Client: The target is a SarA/Rot family transcriptional regulator from Staphylococcus: VKKFFRDTKKKFNLNYEEIYILNHILRSESNEISSKEIAKCSEFKPYYLTKALQKLEELELVSKKRSLEDERTVIVIVTDSQKANIHKLISELEEYIKN

The starting nanobody is: AVQLQASGGGFVQPGGSLRLSCAASGFDFSIYIMGWFRQAPGKEREFVSAISIGGRRTYYADSVKGRFTISRDNSKNTVYLQMNSLRAEDTATYYCARGNLGQLVGSPSGSNYDVWGQGTQVTVSS

The two are predicted to dock like this:
């Protein structure tokens, strides 16, 4: 587990929080996932969650919007093409680790 | 086989325009940053431009900023370089390159790109 995250950081420049969020998105049937849901499931501190979501948005793997009901909550939006890219990225990572 | 095929080069007068294309095959194009580099005879290969996986972020060497535009079409597995206001110093072989998986930003260092095309010649002369 520790070797996996060290290797993924070196090869893919992705950390644990970012990979966790990507896998959460792949397990979800929804194209919209609240940051509150991710925080609850992951128990990530807000700072680390915010940094990870910002990086994933910069990579164009996800998009974000503010919740209309709770302006502190970010809604993670994933288009069908973004979800396909997440699938491809995670699959490449798994192949790298297996070898 | 993983391949990049650059095309669209040619002879053009100063002030002219060319559009380069780079067709990719054998890999999941849509998850890789793509870049353009160039090399003139007797010179080191230099960075020209790069583009993020979705195309929202673009990067340019200072020497081409404002004149060149990089774009991509992920449905066609192709990256483009629109070159306007060409100058004699733009004469070079132009190479497209695939960034390393997981690379977040365009990089001027060729070591951050792991697949390279054959190149296409651009000649700007009176």
């Amino acid at each position: 587990v520790k070797k996996f995250f060290r290797d993924t950081k070196k090869k893919f420049n992705l950390n644990y929080e970012e990979i966790y969020i990507l896998n959460h998105i792949l397990r979800s049937e929804s194209n919209e996932i609240s940051s509150k849901e991710i925080a609850k499931c992951s128990e990530f501190k807000p700072y680390y969650l915010t940094k990870a979501l910002q990086k994933l948005e910069e990579l164009e793997l996800v998009s974000k919007k503010r919740s209309l009901e709770d302006e502190r909550t970010v809604i993670v939006i994933v288009t069908d093409s973004q979800k396909a890219n997440i699938h491809k990225l995670i699959s490449e990572l798994e192949e790298y680790i297996k070898n | 086989a993983v391949q990049l095929q650059a095309s669209g080069g040619g002879f053009v007068q100063p002030g002219g325009s060319l559009r380069l294309s780079c067709a990719a095959s054998g890999f999941d194009f849509s998850i890789y940053i793509m870049g353009w580099f160039r090399q003139a005879p007797g010179k080191e290969r230099e960075f020209v431009s790069a583009i993020s996986i979705g195309g929202r972020r673009t990067y340019y060497a200072d020497s081409v900023k404002g004149r060149f535009t990089i774009s991509r079409d992920n449905s066609k597995n192709t990256v483009y370089l629109q070159m306007n206001s060409l100058r004699a110093e733009d004469t070079a072989t132009y190479y497209c390159a695939r960034g390393n998986l997981g690379q977040l930003v365009g990089s001027p260092s060729g070591s951050n790109y792991d697949v390279w095309g054959q190149g296409t010649q651009v000649t700007v002369s009176s």

Consultant: Every structure and binding effect discussed here is computed, with none measured.

Client: Numbering each chain sequentially, the first round makes S52N in the binder's CDR2 and Q103Y in CDR3. What happens?

Consultant: The pair is predicted to strengthen binding and gives the new parent sequence, on which further substitutions are made. Binder Ser52 hydrogen-bonds to target Glu60, whereas Asn52 rests against it and bonds to the backbone of target Glu58. Binder Gln103 only grazes target Leu59, while Tyr103 lies against target Asn13 and bonds to the Lys10 backbone. This round alone cannot apportion the credit.

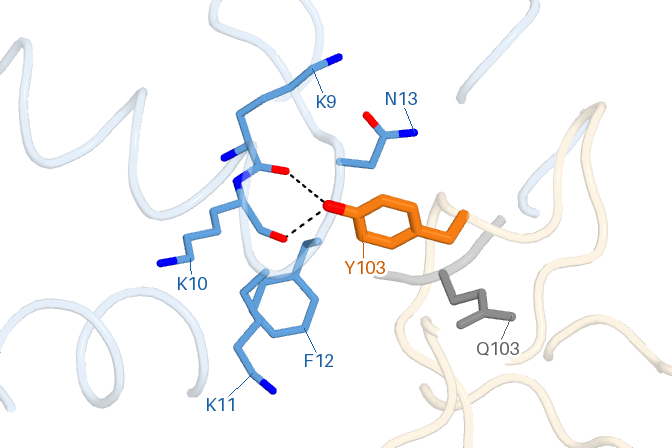
Q103Y near target Lys9 to Asn13, with the old side chain gray, the new one orange and target residues blue. The close-ups each come from a single predicted structure, whose polar contacts are dashed; the text counts only contacts that most of the models share.

Client: What about G55D in CDR2?

Consultant: It is predicted to bind far worse and is dropped. The backbone of binder Gly55 hydrogen-bonds to target Glu60, but the variant has no reliable bound arrangement. Aspartate may disturb this version of the loop, though there are no contacts to confirm that.

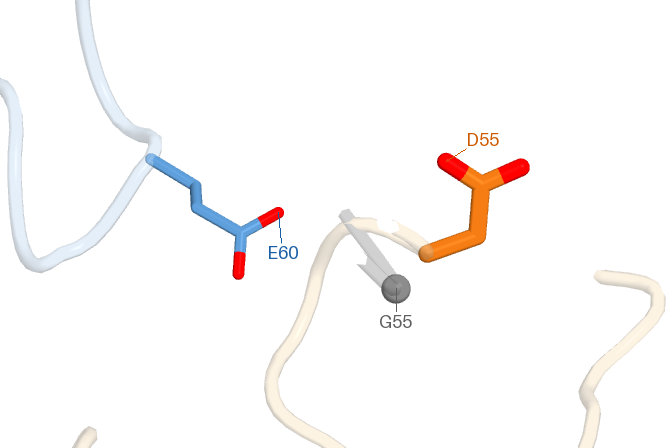
G55D beside target Glu60.

Client: And L101V in CDR3?

Consultant: It scores level with the parent sequence, so leucine stays. Binder Leu101 touches target Leu59, Leu61 and Leu89. The shorter valine keeps only Leu89, but binder Asn100 now meets target Phe12, which may compensate.

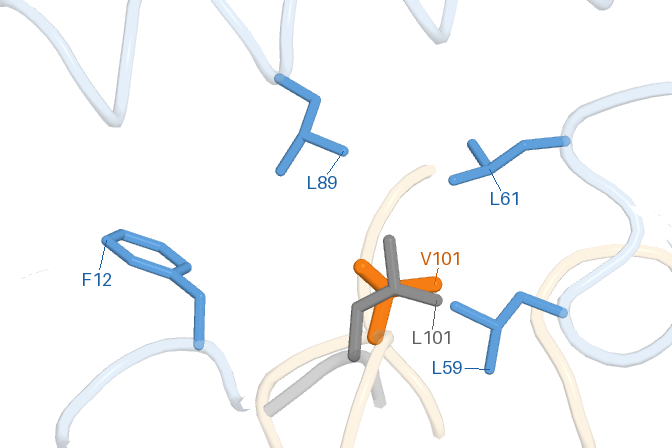
L101V with target Phe12, Leu59, Leu61 and Leu89.

Client: What does N52S, back to serine, do?

Consultant: It is predicted to strengthen binding greatly and is carried forward. Binder Ser52 hydrogen-bonds to target Glu60 again, replacing asparagine's bond to the Glu58 backbone. Binder Arg56 regains its salt bridge to Glu60, and binder Leu101 meets target Phe12 and Glu92. A small hydroxyl seems well suited to the Glu60 carboxylate. Only Q103Y now differs from the start, so it evidently supplies the first round's gain.

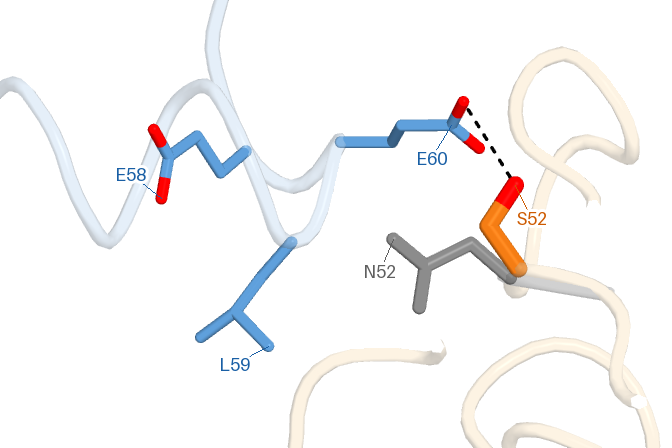
N52S with target Glu58, Leu59 and Glu60.

Client: How does L101V fare in this parent sequence?

Consultant: It is predicted to be harmless, without a gain, and is not kept. Valine trades leucine's contacts with target Phe12 and Glu92 for Leu89. Binder Ile31 and Tyr32 pick up Glu92, while binder Gly102 loses its backbone bond to target Lys55. These shifts may cancel out.

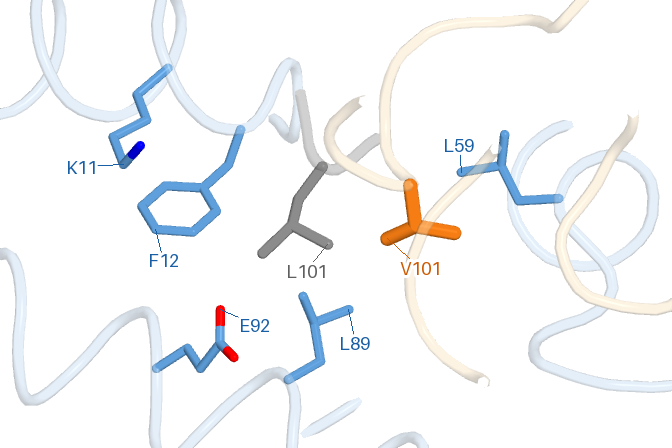
L101V with target Lys11, Phe12, Leu59, Leu89 and Glu92.

Client: What about G55E together with L104Y?

Consultant: Predicted binding is about unchanged, and neither is adopted. Binder position 55 only brushes target Glu60, as glycine or glutamate. In CDR3, Leu104 lies against target Glu58 and Leu59, whereas tyrosine finds no lasting partner. New contacts from the binder's CDR1 to target Glu92 may offset that. Since glutamate is tolerated here, charge alone is unlikely to explain the G55D result.

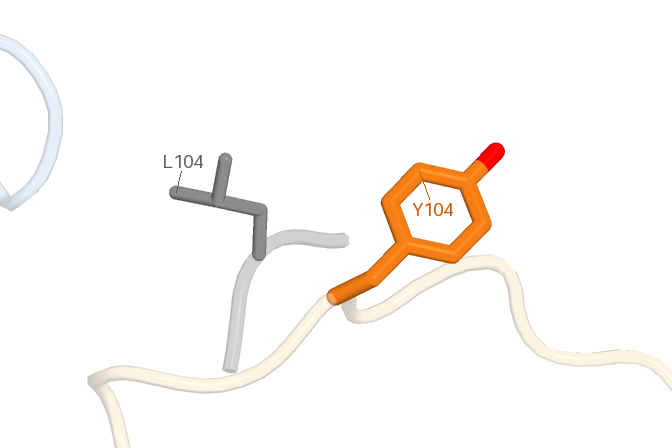
L104Y, with the old binder laid onto the new pose and no target residue near enough to draw.

Client: And I53L in CDR2?

Consultant: That scores far below the parent sequence, so isoleucine remains. Binder Ile53 sits against target Glu60 and Leu61, but leucine holds only Leu61. The binder's CDR3 also loses contacts with target Glu92 and Lys55. The two side chains are alike in size and hydrophobicity, so shape probably matters, with isoleucine branching closer to the backbone.

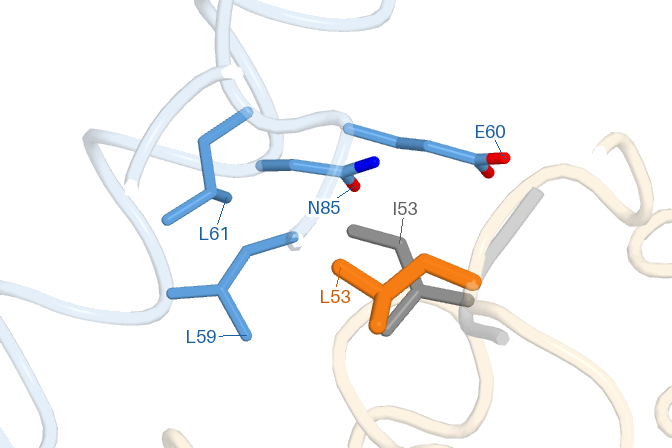
I53L with target Leu59, Glu60, Leu61 and Asn85.

Client: What does I31Y do in CDR1?

Consultant: It is predicted to weaken binding and is set aside. Binder Ile31 rests on the target helix at Asn85, Lys88 and Leu89. Tyrosine keeps these contacts and adds hydrogen bonds to target Glu92 and the Leu89 backbone. However, binder Asp28 leaves target Lys88, and binder Ser30 loses its bond to Asn85. The larger ring may gain its contacts at its neighbors' expense.

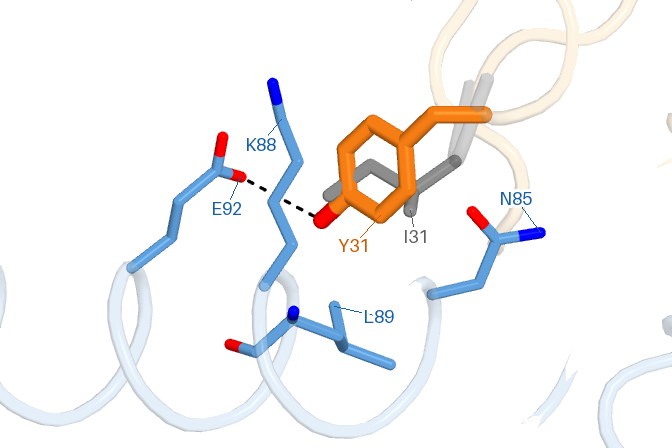
I31Y with target Asn85, Lys88, Leu89 and Glu92.

Client: How about I53S with G54K?

Consultant: Together they are predicted to be very harmful, and both are discarded. In the parent sequence, Ile53 contacts target Glu60 and Leu61, and the binder's Gly54 backbone bonds to Glu60. The variant cannot be placed on the target with confidence, and this round does not separate the two substitutions.

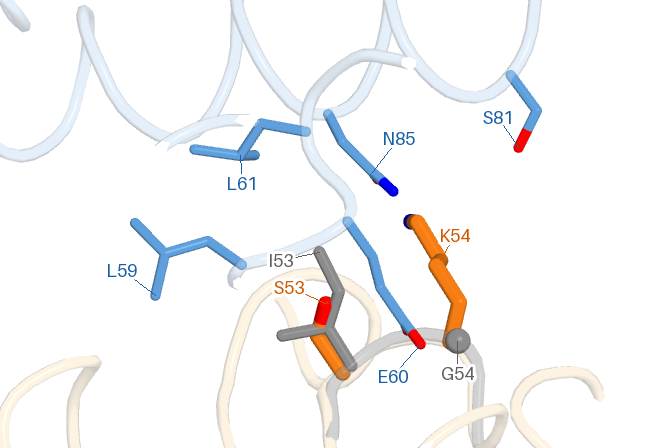
I53S and G54K laid onto the earlier design's pose, with target Leu59, Glu60, Leu61, Ser81 and Asn85.

Client: And G54K alone?

Consultant: It too is predicted to bind far worse, so glycine stays. Again no dependable pose emerges. A long side chain may not fit where the binder's backbone approaches target Glu60, or the turn may need glycine's flexibility. G54K is enough to account for the previous round, leaving the effect of I53S unknown.

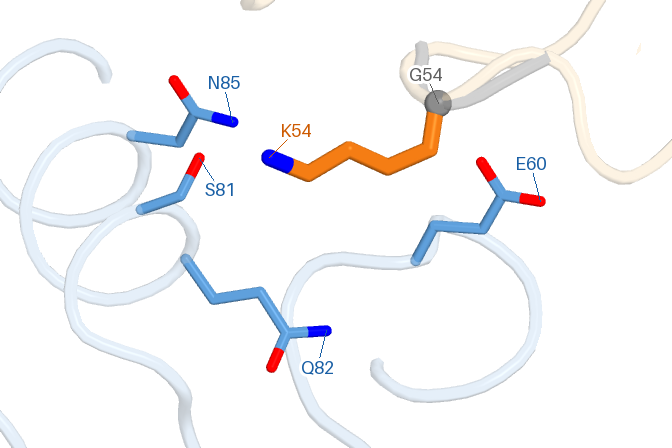
G54K laid onto the earlier design's pose, with target Glu60, Ser81, Gln82 and Asn85.

Client: What about R56G, in the same loop?

Consultant: This substitution is predicted to be helpful and joins the parent sequence. Binder Arg56 leans on target Glu60, forming a salt bridge and a backbone hydrogen bond. Glycine keeps only the backbone bond, and binder Asp114 gains a salt bridge to target Lys11. The local losses do not explain an improvement, but glycine may let the loop settle around Glu60 with less strain.

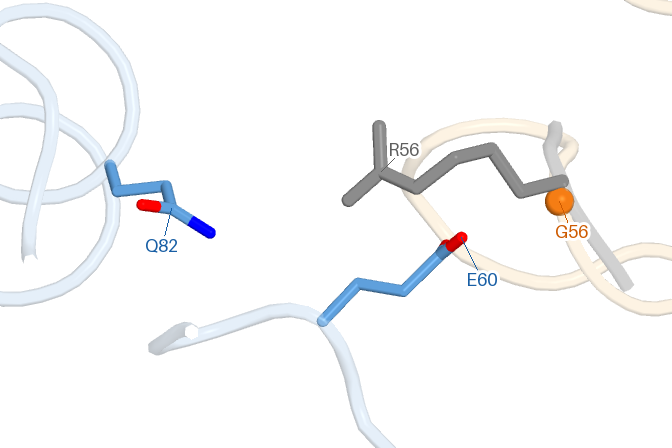
R56G with target Glu60 and Gln82.

Client: And R57H, next door?

Consultant: It scores about the same, and arginine is retained. Binder Arg57 lies along target Glu58 and hydrogen-bonds to its backbone. The shorter histidine touches target Glu60 instead, apparently an even exchange.

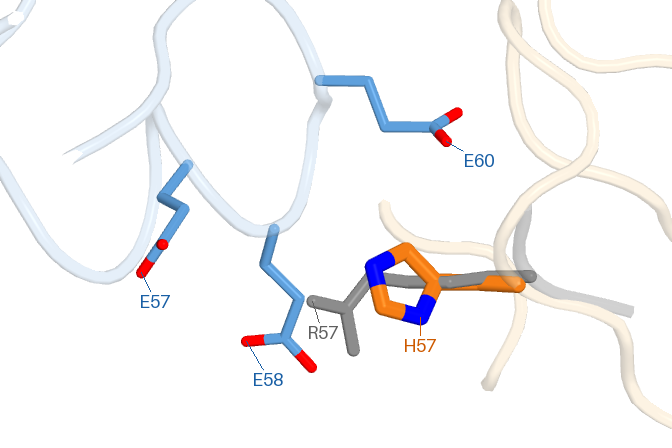
R57H with target Glu57, Glu58 and Glu60.

Client: What does Y103T do in CDR3?

Consultant: The variant is predicted to bind better and becomes the parent sequence. Binder Tyr103 simply rests against target Asn13, whereas threonine hydrogen-bonds to it, suggesting that a short polar side chain suits this amide. Binder Arg57, Leu101 and Leu104 gain contacts with target Glu57, Leu89 and Lys55, respectively. Binder Gly102 loses its bond to Asn13, and the salt bridge from binder Asp114 disappears.

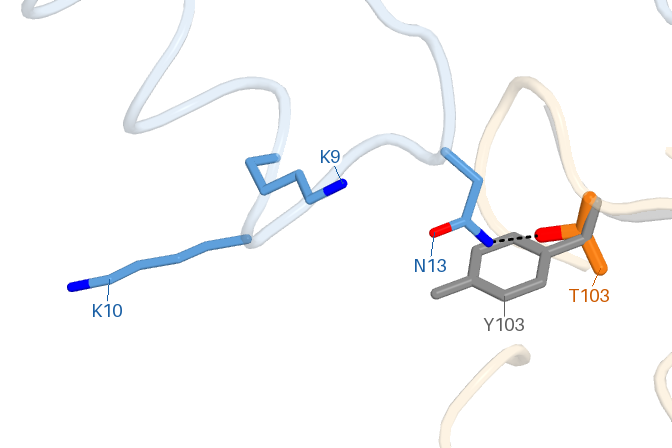
Y103T with target Lys9, Lys10 and Asn13.

Client: How does S52V fare?

Consultant: It is predicted to weaken binding sharply, so serine stays. Valine touches target Leu59 and Glu60 but has no hydroxyl to replace serine's hydrogen bond to Glu60. Binder Arg57 also loses its bond to the backbone of target Glu57. Taken with the asparagine result, this suggests that serine's bond to the carboxylate matters more than mere contact.

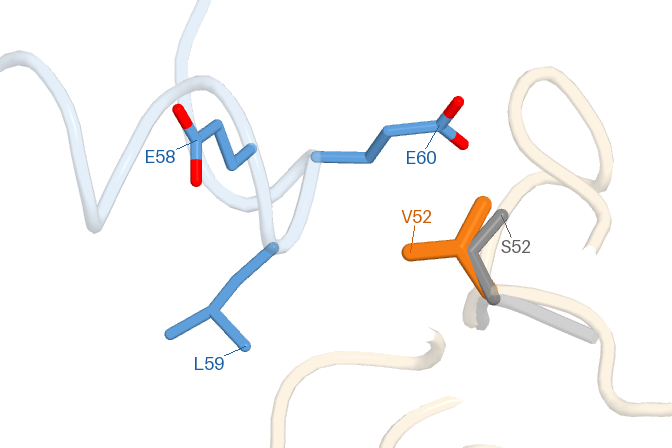
S52V with target Glu58, Leu59 and Glu60.

Client: And L101V, with the binder's Gly56 and Thr103 in place?

Consultant: Here it scores below the parent sequence and is rejected. Both residues make a backbone-to-backbone bond with target Asn13 and touch Leu89, but valine exchanges target Glu92 for Phe12, and binder Leu104 loses target Lys55. Leucine's reach may matter more in this arrangement of CDR3. A substitution that is neutral in one background can be costly in another.

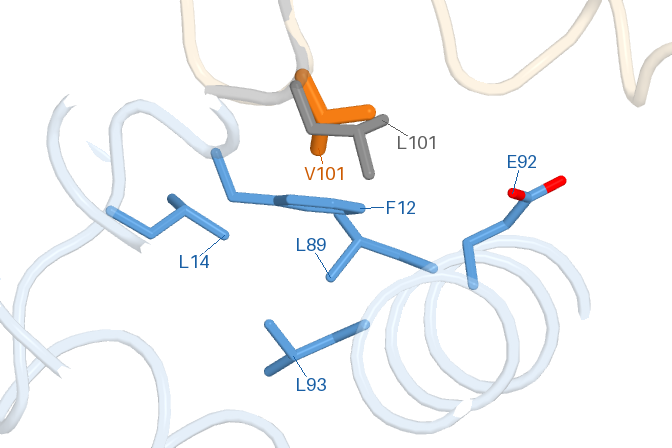
L101V with target Phe12, Leu14, Leu89, Glu92 and Leu93.

Client: What about D28Q in CDR1 with R57E in CDR2?

Consultant: The pair is predicted to bind much worse, and neither is kept. Binder Gln28 still touches target Lys88 and removes aspartate's like charge near target Glu92. At binder position 57, arginine bonds to the target's Glu57 backbone and rests on Glu58, while glutamate hardly reaches Glu58 or Glu60. Binder Gly55 also loses its bond to Glu60. Repulsion from this acidic patch is plausible, although neither substitution is tested alone.

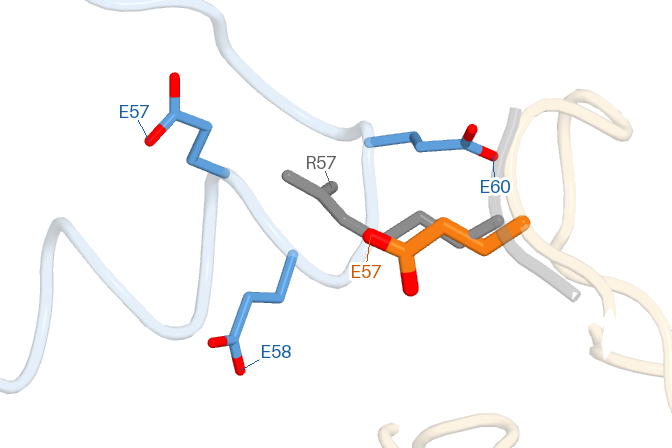
R57E with target Glu57, Glu58 and Glu60.

Client: And M34I in CDR1?

Consultant: It is predicted to be harmless but no help, so methionine remains. Neither side chain has a persistent contact with the target, and the hydrogen bonds that shift elsewhere appear to balance.

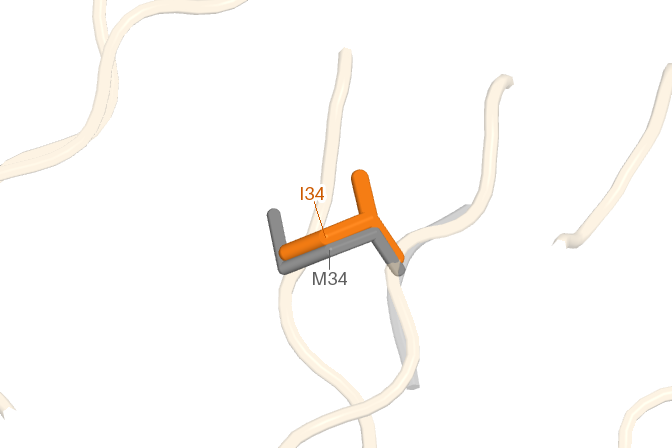
M34I, with no target residue near enough to draw.

Client: Which design comes out best overall?

Consultant: The one carrying R56G and Q103T, the latter reached by way of tyrosine. It is predicted to bind far better than the start, with a confidently modelled interface.

Its sequence is: AVQLQASGGGFVQPGGSLRLSCAASGFDFSIYIMGWFRQAPGKEREFVSAISIGGGRTYYADSVKGRFTISRDNSKNTVYLQMNSLRAEDTATYYCARGNLGTLVGSPSGSNYDVWGQGTQVTVSS

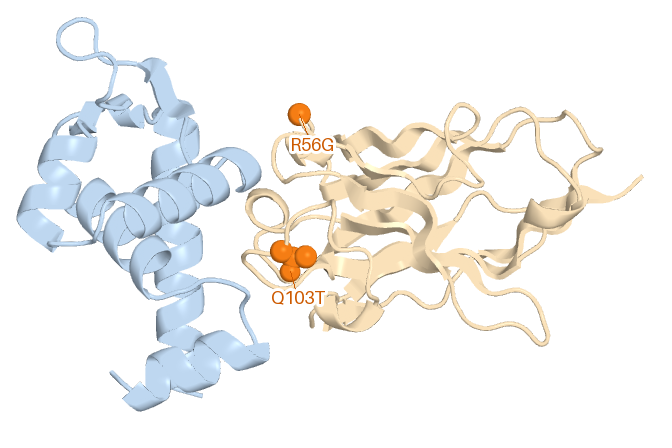
The whole final complex, with the target pale blue, the binder pale orange and the changes R56G and Q103T as orange spheres.

Client: So what does this target want from a binder?

Consultant: The predictions favor a CDR2 that wraps target Glu60, using the hydroxyl of binder Ser52 and the backbone of Gly54, Gly55 and Gly56. They favor isoleucine at binder position 53, against target Glu60 and Leu61, and arginine or histidine at 57, beside the acidic patch.

In CDR3, they favor leucine at 101 against target Leu89 and Glu92, and a small hydrogen-bonding threonine at 103 for target Asn13. Binder Leu104 covers target Lys55, Glu58 and Leu59, though it seems less critical. In CDR1, Ser30 and a compact, hydrophobic Ile31 meet the target helix around Asn85.

On the binder, the predictions argue against asparagine or valine at 52, leucine at 53, lysine at 54, tyrosine at 31 and, in the final background, valine at 101. Aspartate at 55, tried only alongside Asn52, and glutamate at 57, tried only in a pair, also look best avoided.